Reshaping a minibinder against a RimJ/RimL family N-acetyltransferase

The target, a RimJ/RimL family protein N-acetyltransferase from Paraliobacillus ryukyuensis: MKLTGDQLKVTQLTEKHVRLLLRHRLDFFREFNIPYEKSWPSNAISIALPLYYDQLLKKEQSNLFGPCMIQLLLTNQIIGEFNLKQIDHCIEIGYHIFPRHRNNGYATEALKLVCKYIDQIKEIDLIRAYCYKNNKISLHILKKIGFQIKIIEDVITLERGKEA

The starting minibinder, 74 residues long: MIRLFFDYDIFWMIRFLEELKEYIKENDNSEEKIQEVEKIIEELEGQDEKNADELIEKIKKLWEKILEYLRSRR

Predicted starting complex, target first:
Amino acid sequence: MKLTGDQLKVTQLTEKHVRLLLRHRLDFFREFNIPYEKSWPSNAISIALPLYYDQLLKKEQSNLFGPCMIQLLLTNQIIGEFNLKQIDHCIEIGYHIFPRHRNNGYATEALKLVCKYIDQIKEIDLIRAYCYKNNKISLHILKKIGFQIKIIEDVITLERGKEA
Amino acid sequence: MIRLFFDYDIFWMIRFLEELKEYIKENDNSEEKIQEVEKIIEELEGQDEKNADELIEKIKKLWEKILEYLRSRR
């Protein structure tokens, strides 16, 4: 998956991306001509990488979902991350824009790109997102894009049906 | 420092550890390794203050054990 918007692109990590991140992180930035980013990958993505790599090596299907990087088109700088995980007919999503890049509309653009892509997938009926209850900005963005609150706990579960 | 954890980092760390637990059930079915993952999830859920270096170290040790098992299957 590689999605290009007006200001940014969302790229699912390939086997080569993950191999370099696991072997020698600085080689990843150098090999792909990506400006160094101390905050990438996050701790959550770092936990996912070894299992995701094993899945990439074993899978011959083109429909494997997984961690993504979000980059600015102009500079190639990584500004955040996205993750997609399929559970039955649902895709769970997680996203994160690094604090210094927030309030520029990047989260909204990335979400719209990914949701539009998922809307094209015939086998998927539902997109699920999670947001901490005190994260009012993310809740507002998700609601604006069409997510509806389904479960209210410390972490709020939101769901979005497929656009017709 | 809190910003390095990206607001919901702990939530997604737990989600990925749950996925790892499912992987172990399907490929190893080791109750001991499953219990190790469950204990790490409990530690993450119970921590009021998160230290990035400490969390990374626990995660590295967990993955080392998993990788050793996966290699032994070859």

The site combined a helical stretch of the target, including N43, A44, I47 and L51, with strands bearing E81, N83, K85, E92 to H96, Y130 and Y132. The binder's first helix reached both regions, while its third lay against the helical stretch. All structures and binding effects here were predictions from computer models, not measurements. Each trial made replacements in the parent sequence, the best design up to that point, and was compared with it.

Trial 1. F6K and F11K put lysines in place of binder F6, a loop residue with no lasting hold on the target, and F11, which rested on target Y130 and V155. The predicted effect was neutral, and the parent sequence stayed. K6 found no partner, and K11 kept Y130 but lost V155. New contacts from binder L4, F5 and D7 may have compensated.

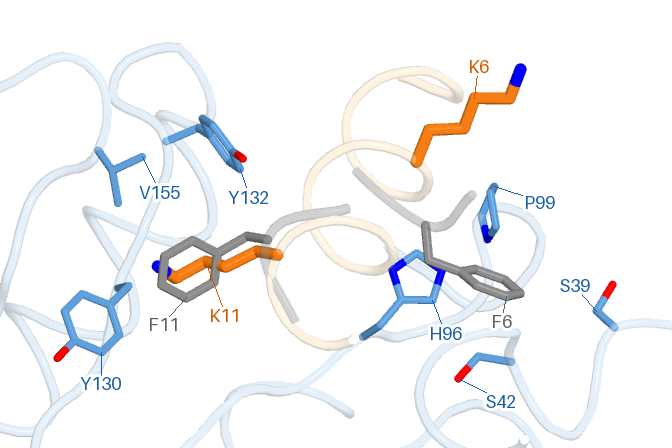
F11K and F6K near target H96, Y130 and V155, with old side chains in gray, new ones in orange and target residues in blue. Each close-up shows one of several predicted models, with close polar atoms joined by dashes; the description keeps to bonds found in a majority of the models.

Trial 2. F6Y was paired with F16A, which removed a first-helix ring lying against target A44, A48 and N83. The design ranked about level and was not kept. Y6 stayed unengaged, while A16 touched target I47 and A48. A large ring at position 16 appeared dispensable here.

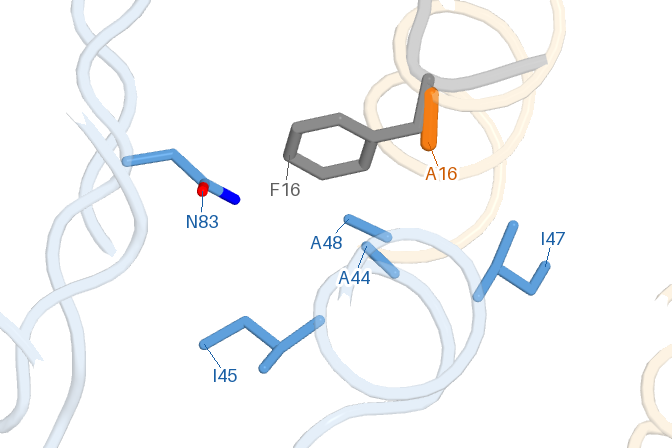
F16A with target A44, I47, A48 and N83.

Trial 3. D9E lengthened an acid that touched target N43, hydrogen-bonded to the A44 backbone and sat near the similarly charged E81. W63I shrank a third-helix residue lying on target P50 and L51. The design ranked higher and became the parent sequence. E9 touched target S42 and hydrogen-bonded to N43, including its backbone, while I63 settled against I47 and P50. The extra methylene may have let the acid reach better partners and escape repulsion from E81, though either replacement could have supplied the gain.

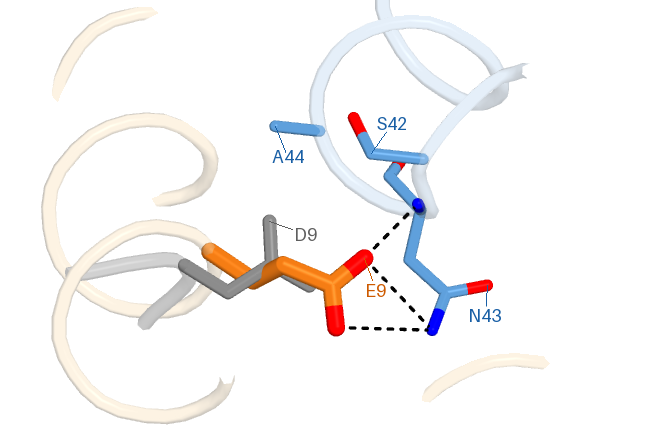
D9E beside target S42, N43 and A44.

Trial 4. E9D shortened the acid bonded to target N43, and F11Y added a hydroxyl to the ring on target Y130 and V155. The result was a predicted loss. D9 gave up the N43 bonds and again sat near target E81, while Y11 retained only Y130. Trading hydrogen bonds for charge repulsion was a plausible cause, although Y11 may have contributed.

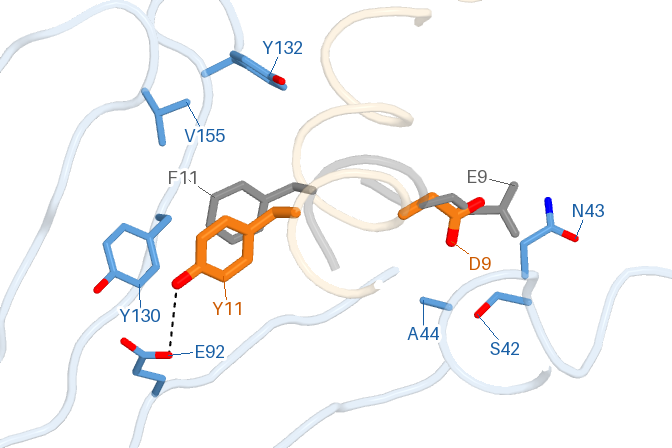
E9D and F11Y with target S42, N43, Y130 and V155.

Trial 5. E19R reversed the charge of a binder residue touching target L51 and K85, and Y23W enlarged a ring on L51. The predicted effect was negative. W23 still met L51, but R19 lost it and brought a positive charge up to K85. Repulsion from that lysine was the likeliest explanation, with the bulkier W23 not ruled out.

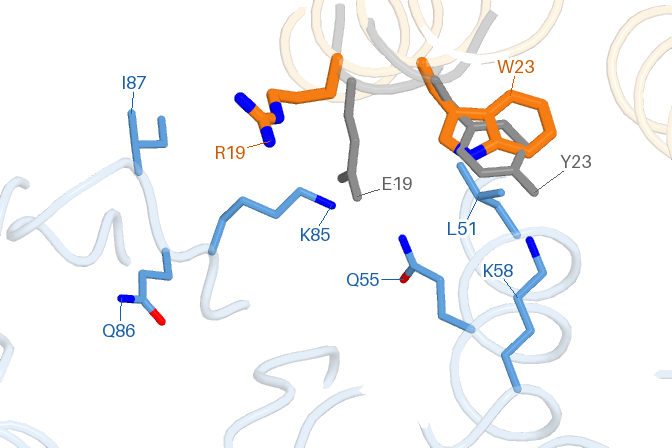
E19R and Y23W near target L51, Q55, K58 and K85.

Trial 6. E9D, again shortening the partner of target N43, came with R15E, which replaced an arginine salt-bridged to target E92 and close to K85. This pair ranked lower. D9 held only the target's A44 backbone, and E15 gained a salt bridge to K85 but faced the negative E92. Binder Y8 also lost its hydrogen bonds to target E81 and N83. Both returns to aspartate had now fared worse, suggesting that length mattered at position 9, though neither tested it alone.

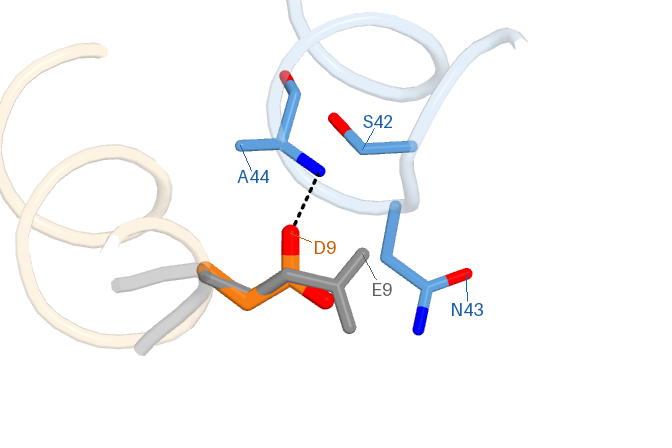
E9D next to target S42, N43 and A44.

Trial 7. W12E removed a broad ring spread over target N83, E92, I93 and G94, while R15K changed the partner of E92. Predicted binding was essentially unchanged, so the parent sequence remained. E12 hydrogen-bonded to N83, and K15 preserved the salt bridge and touched target Y130. These contacts may have made up for the tryptophan's lost surface.

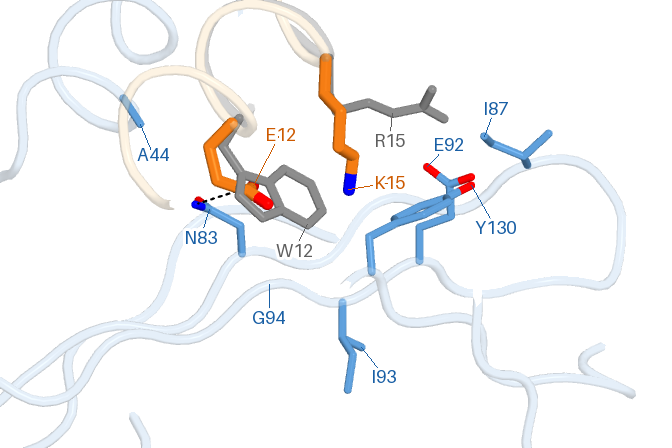
W12E and R15K among target N83, E92, I93, G94 and Y130.

Trial 8. F16Y altered a ring now lying on target I47 and A48, and E19L removed the acid beside target L51 and K85. There was no clear predicted gain or loss, and neither was kept. Y16 shifted toward target A44 and hydrogen-bonded to N83, while L19 touched K85. Position 19 evidently could do without a negative charge in this combination.

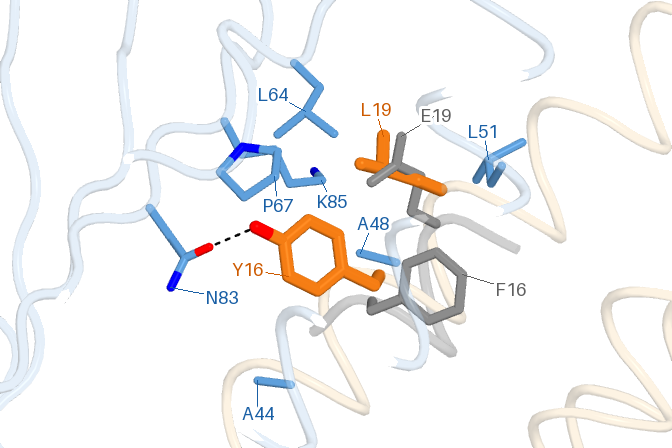
F16Y and E19L with target A44, A48, L51, N83 and K85.

Trial 9. D7S changed a binder residue whose backbone hydrogen-bonded to target Y132, and R15A removed the side chain paired with target E92. The design ranked alongside the parent sequence without displacing it. S7 still touched Y132, and the A15 backbone bonded to target K85. The E92 salt bridge seemed expendable, perhaps because losing arginine also relieved repulsion from K85.

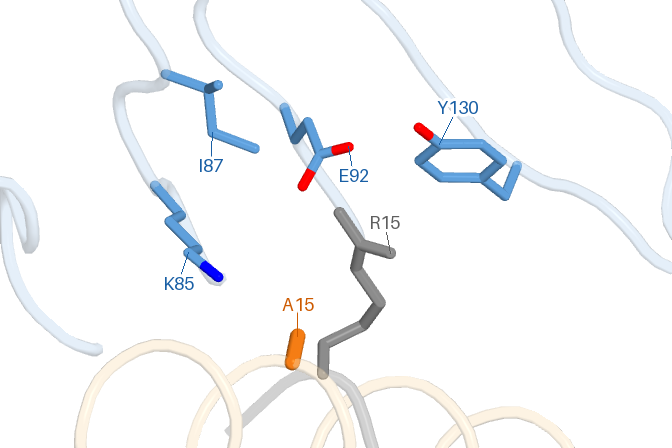
R15A near target K85, E92 and Y130.

Trial 10. M13S shortened a methionine nestled against target N43, A44 and I47, and L20I reshaped a residue that only grazed target L51. A predicted loss followed. S13 scarcely reached the methionine's partners, I20 made no consistent contact, and binder F16 slipped off I47. Since L20 had offered little contact, the loss of methionine's nonpolar bulk was the more likely cause.

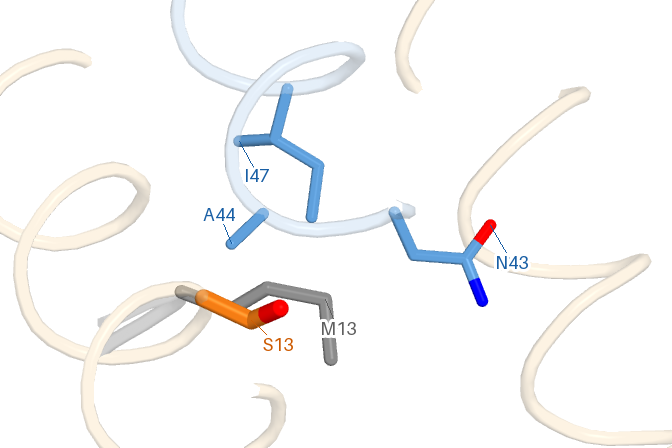
M13S facing target N43, A44 and I47.

Trial 11. F11H put a smaller, more polar ring where phenylalanine met target Y130 and V155, and E19D shortened the acid by target L51 and K85. The ranking hardly moved, and the parent sequence stood. H11 kept only Y130, while D19 formed a salt bridge with K85. The charge pair may have offset the reduced nonpolar contact.

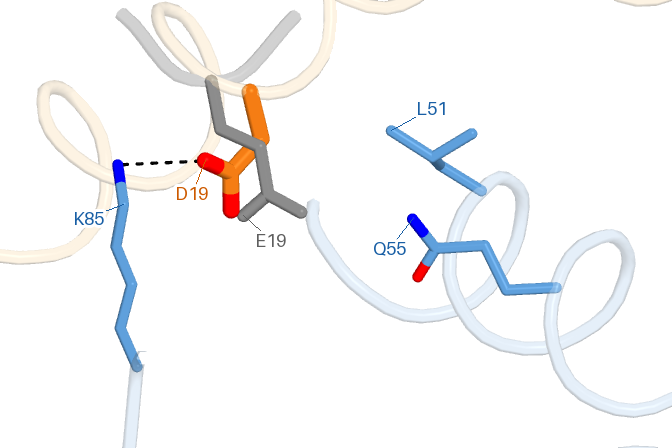
E19D with target L51, Q55 and K85.

Trial 12. Y8A removed a tyrosine that hydrogen-bonded to target E81 and N83 and lay across G94, Y95 and H96. R74Q neutralized the binder's last residue, near the positive target K58. The design ranked lower. A8 touched only target Y132, Q74 brushed K58, and binder E9 lost a hydrogen bond to target N43. Binder F6 moved onto E81, G94 and H96, but its ring, lacking a hydroxyl, probably could not replace the tyrosine's polar bonds.

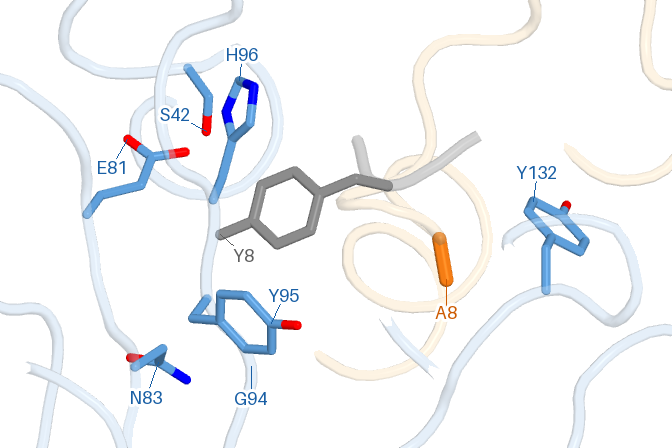
Y8A among target E81, N83, G94, Y95, H96 and Y132.

Trial 13. F5Y changed a binder loop residue with no regular partner, and I63L rearranged the side chain against target I47 and P50. The predicted effect was negative. Y5 reached target H96 and F98, while L63 kept I47 but lost P50. Leucine may have fitted less snugly, but with new contacts appearing elsewhere too, the structure offered no clear explanation.

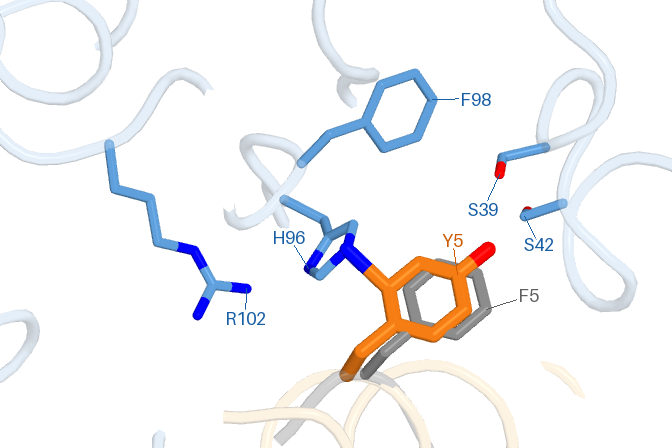
F5Y near target H96, F98 and R102.

Trial 14. F6N replaced the unengaged loop phenylalanine, and W12Y narrowed the ring covering target N83, E92, I93 and G94. The pair brought a predicted gain and was carried forward as the parent sequence. N6 only skimmed target H96, whereas Y12 lay on G94 and hydrogen-bonded to the I93 backbone. Binder E19 also regained a salt bridge with target K85. Tyrosine may have suited this strand by combining a flat ring with a hydroxyl that reached the backbone, although its share was not separated from that of N6.

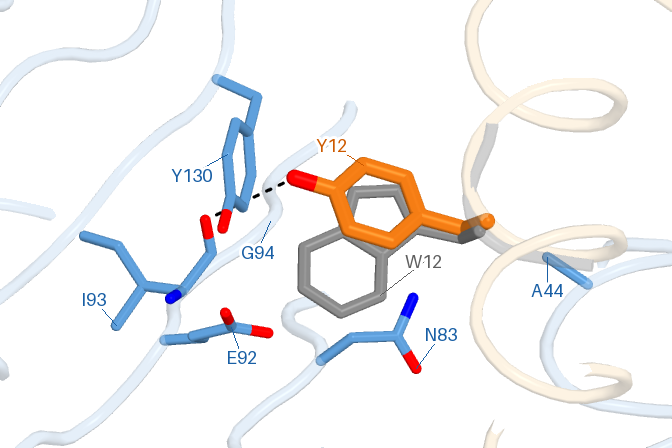
W12Y with target N83, E92, I93 and G94.

Trial 15. D7E lengthened the acid against target Y132, and R74H replaced the arginine near target K58. The design ranked below the new parent sequence. E7 still touched Y132, H74 had no stable partner, and binder L67 lost contact with target L51. Removing a repulsion would be expected to help, so the replaced residues' own contacts did not explain the result.

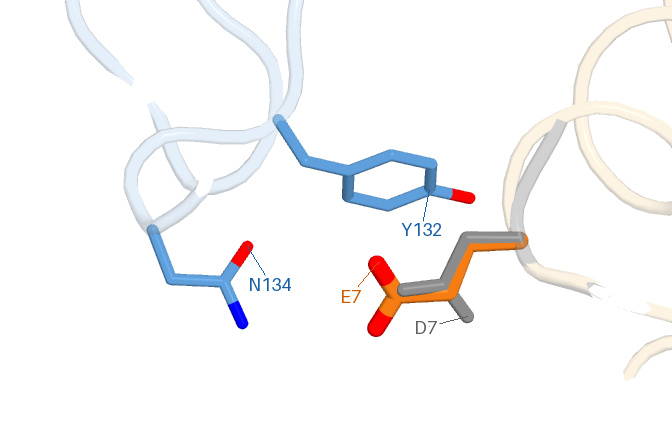
D7E beside target Y132 and N134.

Trial 16. F11M replaced the ring now resting on target Y130, Y132 and V155, and Y12H replaced the tyrosine bonded to the target's I93 backbone. The outcome was a predicted loss. M11 kept those neighbors and added target C131, but H12 lost the hydrogen bond and made only glancing contacts. Binder Y8 also lost its bond to target N83. Histidine was probably too short to reach the backbone, though M11 may have shared responsibility.

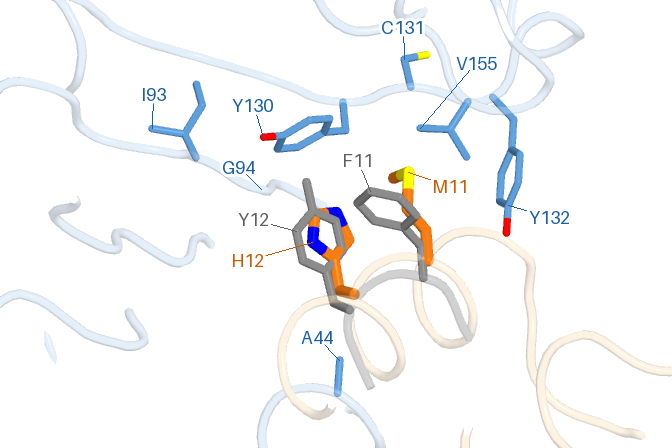
F11M and Y12H with target I93, G94, Y130, C131, Y132 and V155.

The best design came from trial 14 and carried F6N, D9E, W12Y and W63I. It ranked far higher than the start, and its interface was predicted with confidence.

The final sequence: MIRLFNDYEIFYMIRFLEELKEYIKENDNSEEKIQEVEKIIEELEGQDEKNADELIEKIKKLIEKILEYLRSRR

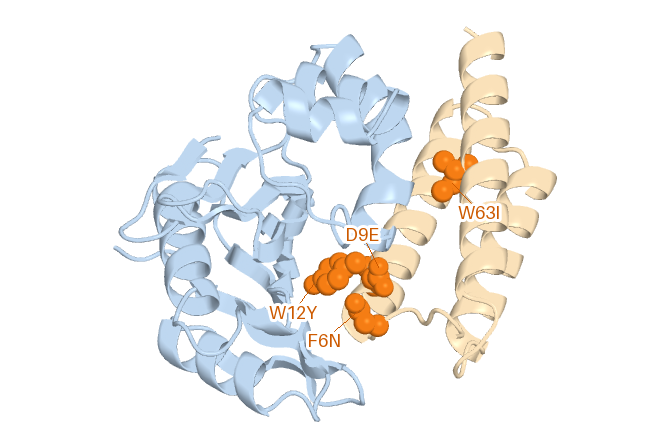
The final complex, with the target in pale blue, the binder in pale orange and side chains that differ from the start as orange spheres.

Although replacements were only tested in pairs, the predictions favored an interface built around the binder's first helix: tyrosine at 8 bonding to target E81 and N83, glutamate at 9 reaching N43, tyrosine at 12 reaching the I93 backbone, and a sizable nonpolar residue such as methionine at 13 against A44 and I47. From the third helix, I56, I59 and I63 added nonpolar cover over target I47. Binder positions 6, 11, 15 and 16 were more forgiving, each accepting quite different side chains in at least one pairing.

The predictions argued against very small residues at binder positions 8 and 13, aspartate at 9 and histidine at 12. They also favored avoiding matching charges across the interface, particularly arginine at 19 beside target K85 and glutamate at 15 beside target E92.